The target is tumor necrosis factor receptor superfamily member 6, from Syngnathidae.

Target sequence: DGLYQHDSITCCLCAIGQRLKKHCTAASPQDTQCELCEPGLYNSHPNQDSNCKRCTSCSHQNANLEVESACTRARDTKCRCKAHHYCISANDQDCKLCSSCTECGLEGVKVACTATNDTVCNDKLKVWYGLLTLSVLQSIHRLCHEPRPLSFLSSLTLVPYTDPSRHLPAIAKDLGWKTMVEVAMRSGMNPVRIDGCKIDNPHDSEERTLQLLRMWTQEQGMDAMKNLIQILHDIKQKGKAQKVKTTCCSLQGGEQQSLQQQLNP

Starting minibinder sequence: GNAKKMMKTIRKLLKTDDPMESMMLSNKMVEYAQKIGDYDLEDASLMALMYLMRGDKKGFKKQLKKTLKMAKKEAKKE

Every structure and binding outcome here is computed rather than measured.

We begin with valine in place of the binder's Met20 and histidine in place of its Arg54. After these mutations, the binder is predicted to bind about as before. Met20 rests against the target's Leu106 and Leu131, whereas the shorter valine only grazes Leu106. Histidine gives up arginine's hydrogen bond to the target's Leu158 backbone and its contact with Pro160, but finds Tyr161. We keep the starting design.

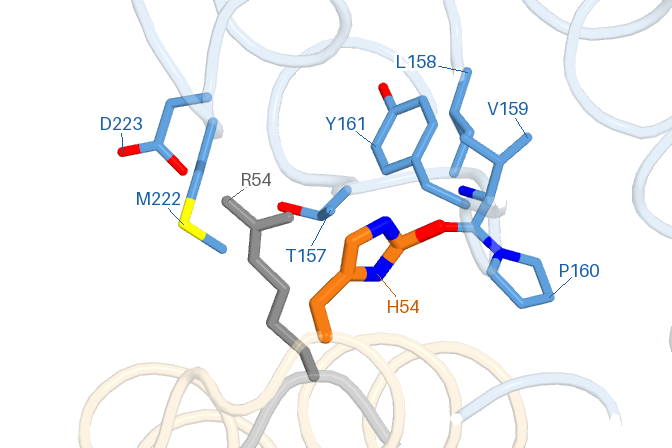
Histidine (orange) in place of Arg54 (gray), with target residues in blue, including Leu158, Pro160 and Tyr161. Only one of the repeated predictions is pictured each time, with dashes for its possible hydrogen bonds; the text counts only contacts that most of the models share.

The next mutant has phenylalanine in place of Tyr51 and asparagine in place of Arg54. The model suggests that this leaves affinity about where it was. Either ring at position 51 merely brushes the target's Ser155, and asparagine hardly reaches its Leu158 and Val159. Arginine's backbone hydrogen bond seems dispensable in this setting, and the starting design stays.

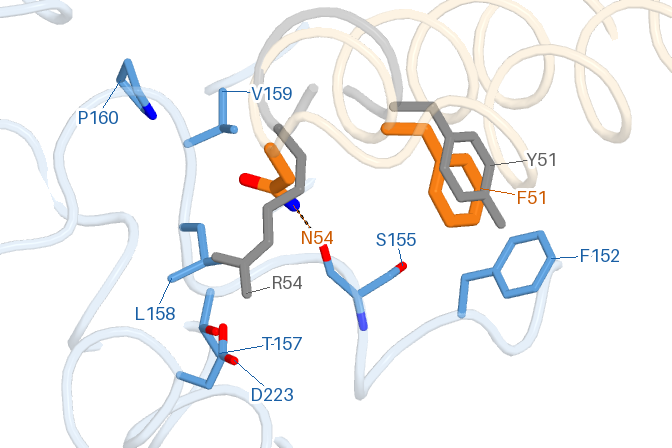
Asparagine in place of Arg54 and phenylalanine in place of Tyr51, near target Ser155, Leu158 and Val159.

Now put phenylalanine in place of both Met47 and Met50. Provided both rings are present, the binder's hold is predicted to tighten. Position 47 shifts from the target's Phe152 to Ser155 and Leu158. Position 50 keeps the target's Ile140 and Val159, leaves Leu156, and adds Leu143, Leu158 and Pro160. A broad, rigid ring plausibly fills this hydrophobic patch better than methionine, though we cannot divide the credit. Both mutations go forward.

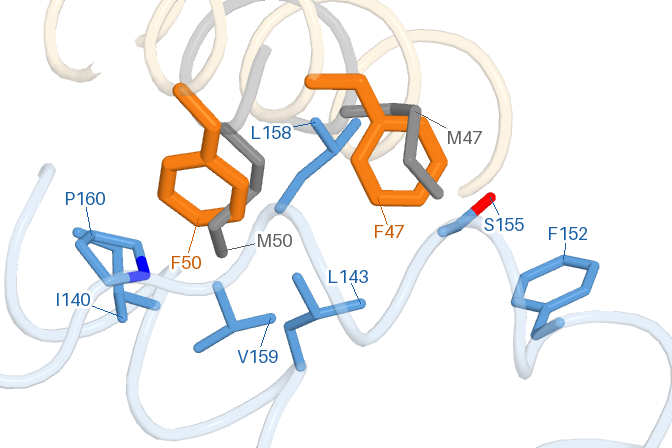
Phenylalanine in place of Met47 and Met50, among target residues including Ile140, Leu143 and Leu158.

Consider tyrosine in place of Asn27, with leucine in place of Phe50. This mutant is expected to bind far less tightly than the best design so far. It cannot be placed reliably on the target, so we reason from the old contacts. Asn27 hydrogen-bonds to the target's backbone at Leu131 and Thr133, a close fit that bulky tyrosine is unlikely to reproduce, and leucine offers less surface than phenylalanine. We keep neither.

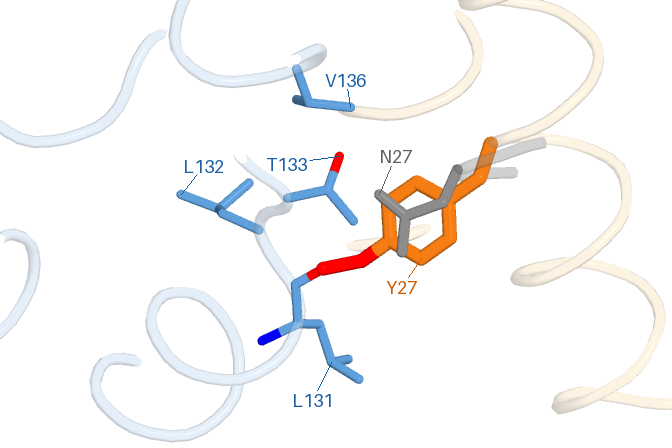
Tyrosine in place of Asn27, beside target Leu131, Leu132, Thr133 and Val136.

After we put asparagine in place of Glu42 and lysine in place of Leu46, the binder is predicted to bind much more loosely. No dependable arrangement of the complex emerges. Glu42 forms a salt bridge with the target's Arg142, which neutral asparagine cannot do. Leu46 lies against the target's Ser139, Ile140 and Leu143, a largely oily spot where burying a charge would presumably be costly. Both mutations are dropped.

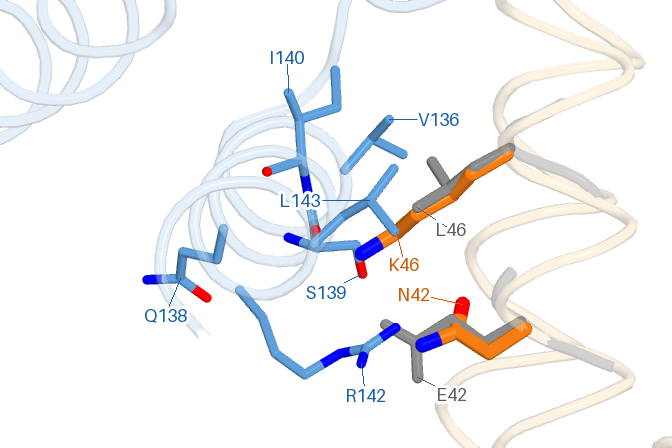
Lysine in place of Leu46 and asparagine in place of Glu42, overlaid on the earlier complex near target Ile140, Arg142 and Leu143.

Next come arginine in place of Asp40 and alanine in place of Phe47. The model suggests that they leave affinity higher than before. Asp40 has no lasting partner, but arginine lies against the target's Phe152. Alanine trades the ring's contacts for the target's Leu156, while the binder's Tyr39 settles against the target's Pro149 and Phe152. Evidently position 47 can do without a ring, and less bulk may let the third helix seat differently. This becomes the best design so far.

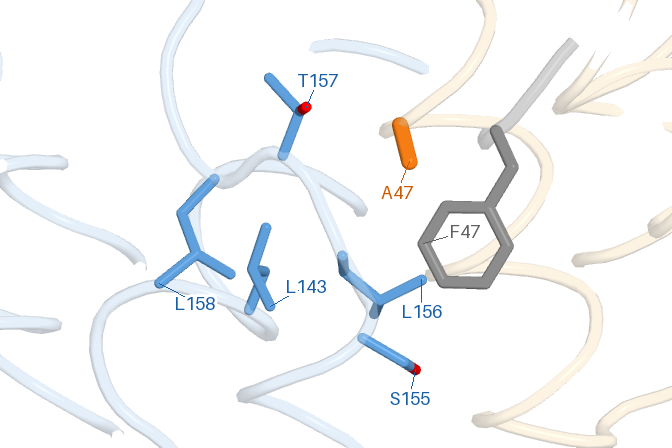
Alanine in place of Phe47, with target Ser155, Leu156 and Leu158.

Take leucine in place of Asn27 and tyrosine in place of Met53. With both present, the binder's hold is expected to loosen sharply. Its position on the target becomes uncertain. Leucine is close to asparagine in size, but its side chain cannot hydrogen-bond to the target's backbone. Tyrosine may also fit poorly where flexible methionine meets the target's Trp128 and Pro160. Either could be responsible, and neither is kept.

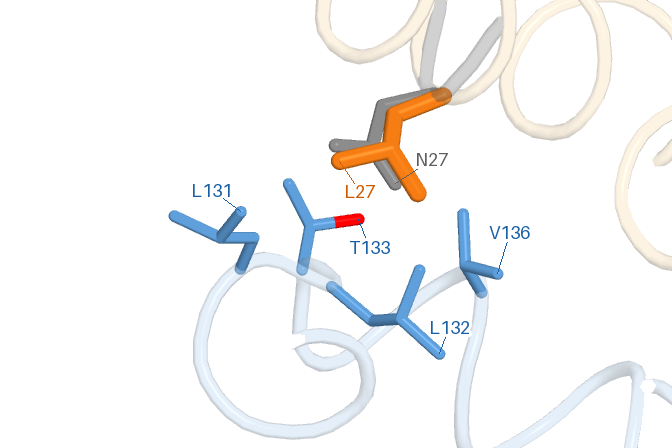
Leucine in place of Asn27, superimposed on the earlier complex beside target Leu131 and Thr133.

On the second helix, we try tyrosine in place of both Glu31 and Gln34. This mutant is predicted to bind much more weakly than the best design so far. Glu31 hydrogen-bonds to the target's Thr133, and both original residues touch its Ser135. Large rings might crowd these small polar residues, although we have no trustworthy structure to check. We set the pair aside.

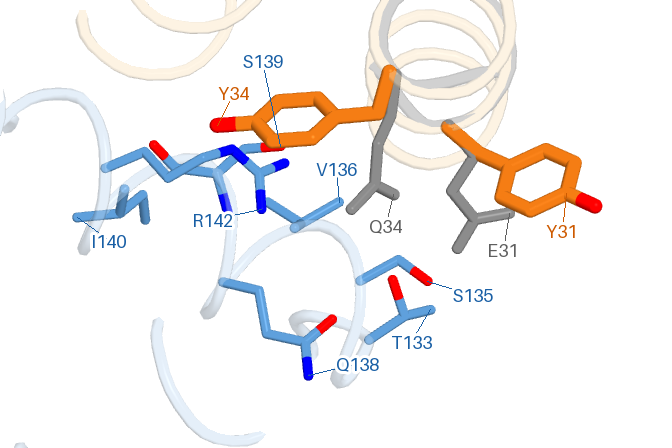
Tyrosine in place of Glu31 and Gln34, overlaid on the earlier complex near target Thr133, Ser135 and Ser139.

After we put threonine in place of Glu31 and tyrosine in place of Arg40, the binder is expected to bind more loosely. Tyrosine still meets the target's Phe152, but threonine loses the hydrogen bond to its Thr133 and only skims that region. Glutamate's reach may therefore matter. Other contacts shift too, with the binder's Leu46 leaving the target's Ile140, so the cause is not isolated. Glu31 and Arg40 stay.

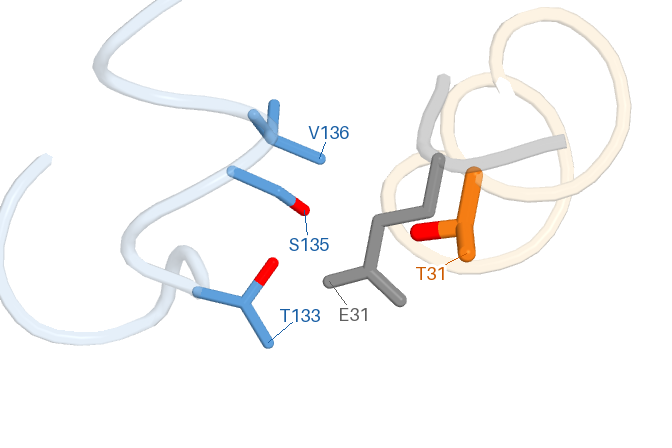
Threonine in place of Glu31, with target Thr133, Ser135 and Val136.

Now we have glutamate in place of Pro19 and isoleucine in place of Gln34. The model suggests that affinity rises. Proline makes no steady contact, whereas glutamate forms a salt bridge with the target's Lys124, hydrogen-bonds to its Leu106 backbone and leans on Trp128, despite the like charge of the target's Glu107 nearby. Isoleucine keeps glutamine's contact with the target's Ser135 and adds Ser139. Both ends of the second helix may contribute, and both mutations are carried forward.

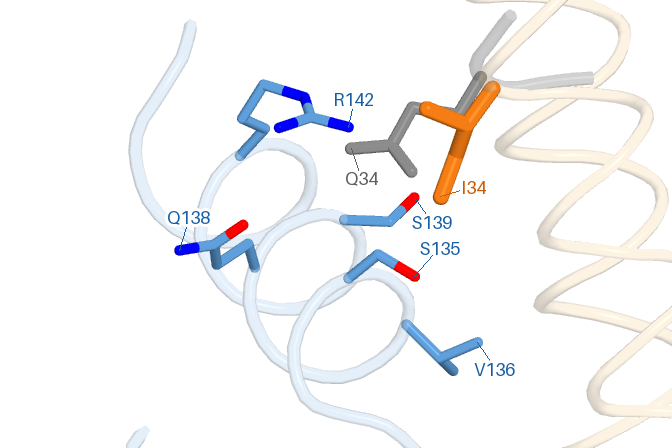
Isoleucine in place of Gln34, near target Ser135 and Ser139.

Suppose we put tryptophan in place of Met53 and threonine in place of Arg54. Provided both are present, the binder's hold is predicted to loosen greatly. Tryptophan keeps methionine's contacts with the target's Trp128, Tyr129 and Pro160, and even adds Leu132 and Ile140. Threonine, however, loses the hydrogen bonds that Arg54 by now makes to the target's backbone at Val159 and Tyr161. Since replacing arginine was harmless earlier, either it has grown more important or these particular side chains fit badly. We discard both.

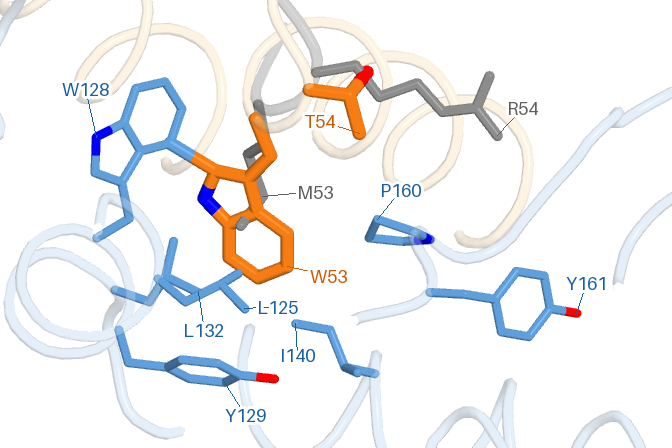
Tryptophan in place of Met53 and threonine in place of Arg54, with target Trp128, Tyr129 and Pro160.

Another mutant carries threonine in place of Ala3 and lysine in place of Ile34. It is expected to bind less tightly than the best design so far. Position 3 has no steady contact with the target either way. Lysine exchanges isoleucine's packing for hydrogen bonds to the target's Ser135 and Gln138. Such bonds compete with water and may not repay the lost fit. Neither mutation is retained.

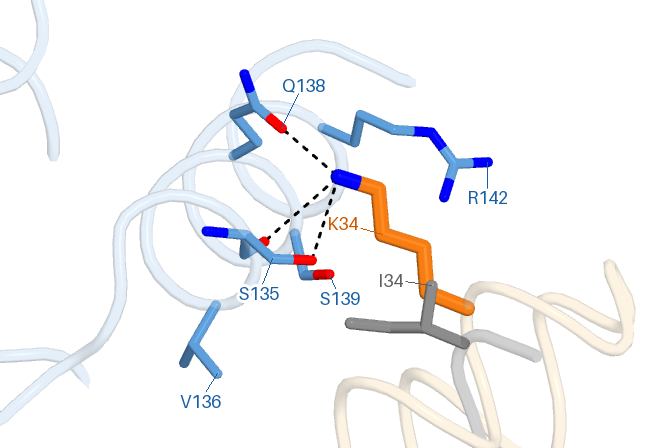
Lysine in place of Ile34, beside target Ser135, Gln138 and Ser139.

After we put tryptophan in place of Tyr39 and asparagine in place of Tyr51, the binder is predicted to bind tighter. Position 39 still lies against the target's Arg148, Pro149 and Phe152, and position 51 still hydrogen-bonds to its Thr157. Tryptophan's larger ring might cover the same patch more fully, but the contacts themselves do not explain the gain. We adopt both.

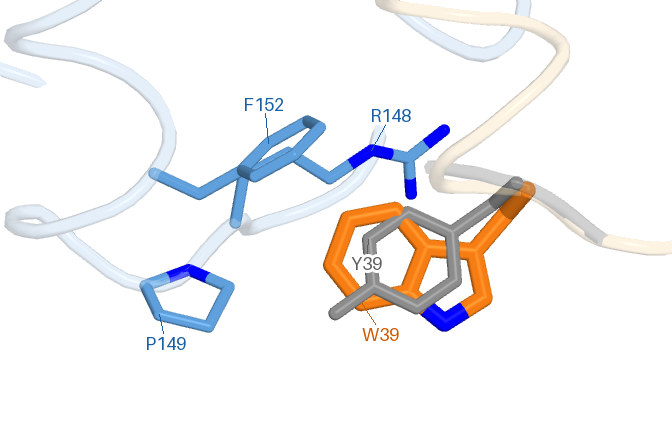
Tryptophan in place of Tyr39, with target Arg148, Pro149 and Phe152.

Turn to aspartate in place of Leu46 and threonine in place of Ala47. The model suggests that they leave affinity far lower than before, and it finds no convincing way to seat the binder. Like lysine earlier, aspartate would bring a charge against the target's Ile140 and Leu143. Branched threonine might also be cramped where alanine meets the target's Leu156. Leu46 and Ala47 remain.

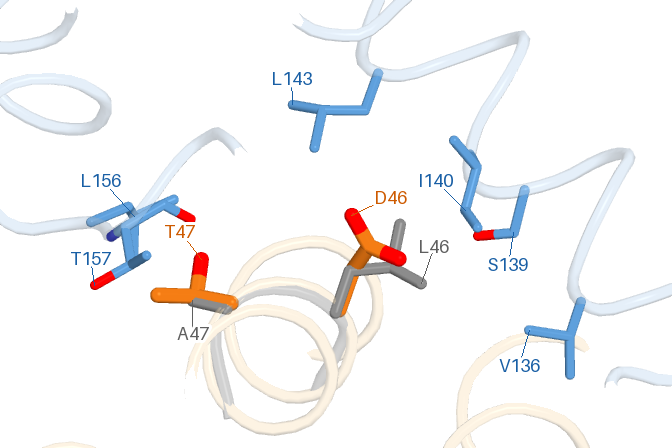
Aspartate in place of Leu46 and threonine in place of Ala47, superimposed on the earlier complex near target Ile140, Leu143 and Leu156.

Now try tyrosine in place of Trp39 and methionine in place of Ala47. With these starting residues restored, the binder's hold is expected to weaken markedly. Tyrosine keeps the target's Arg148 and Pro149 but loses Phe152, and methionine leaves the target's Leu156 without finding a steady partner. The binder's Phe50 also slips off the target's Leu158, suggesting that the third helix sits less snugly. We take neither forward.

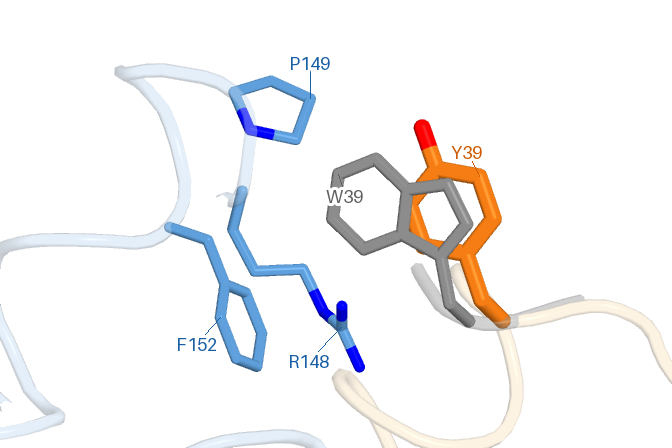
Tyrosine in place of Trp39, with target Arg148, Pro149 and Phe152.

Consider arginine in place of Met53, with tyrosine in place of Lys66. This mutant is predicted to bind far less tightly than the best design so far, and its placement is unresolved. Lys66, on the fourth helix, only brushes the target's Ser155, whereas Met53 nestles against its Trp128, Tyr129 and Pro160. A charge in that hydrophobic cluster is the likelier culprit, though it is not tested alone. Both mutations are left behind.

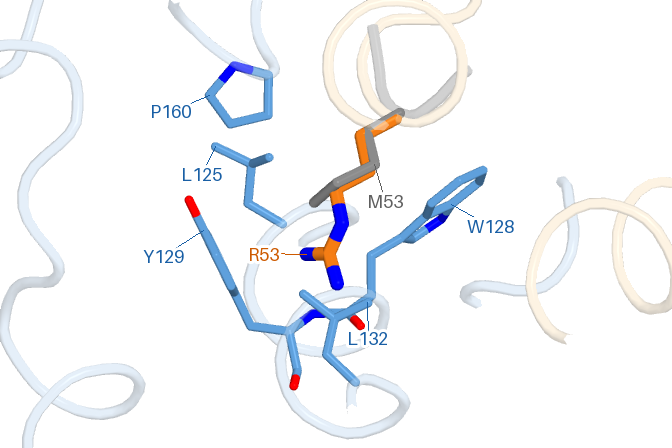
Arginine in place of Met53, overlaid on the earlier complex near target Trp128, Tyr129 and Pro160.

The best design overall, then, carries Glu19, Ile34, Trp39, Arg40, Ala47, Phe50 and Asn51, and is predicted to bind far better than the starting design.

Its sequence is: GNAKKMMKTIRKLLKTDDEMESMMLSNKMVEYAIKIGDWRLEDASLAALFNLMRGDKKGFKKQLKKTLKMAKKEAKKE

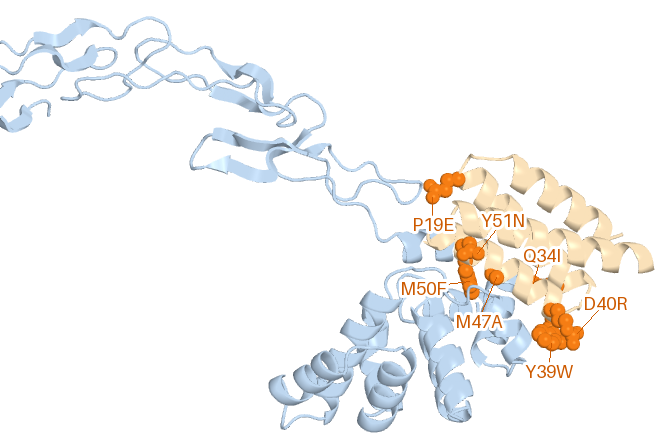
The whole final complex, with the target pale blue, the binder pale orange and the mutated side chains as orange spheres.

So what does this target want? The predictions favor a hydrophobic center on the binder's third helix: leucine at 46 and phenylalanine at 50 against the target's Ile140 and Leu143, a small residue at 47, and methionine at 53 against its Trp128, Tyr129 and Pro160. Alongside these, they favor tryptophan at 39 and arginine at 40 over the target's Phe152, and isoleucine at 34 against its Ser135 and Ser139.

Around that center, they favor polar side chains with definite partners. The binder's Glu19, Glu42, Asp43 and Arg54 pair with the target's Lys124, Arg142, Arg148 and Asp223, respectively. Its Asn27 and Glu31 hydrogen-bond along the target's stretch from Leu131 to Ser135, and its Asn51 to the target's Thr157.

Because the mutations come in pairs, lessons about single positions remain inferences. Still, the predictions argue against charge at 46 or 53, large rings at 27, 31 or 53, and giving up the hydrogen bonds at 27 and 31. They also caution against judging a side chain by added contacts alone, since a mutant can touch new parts of the target and still be predicted to bind more weakly.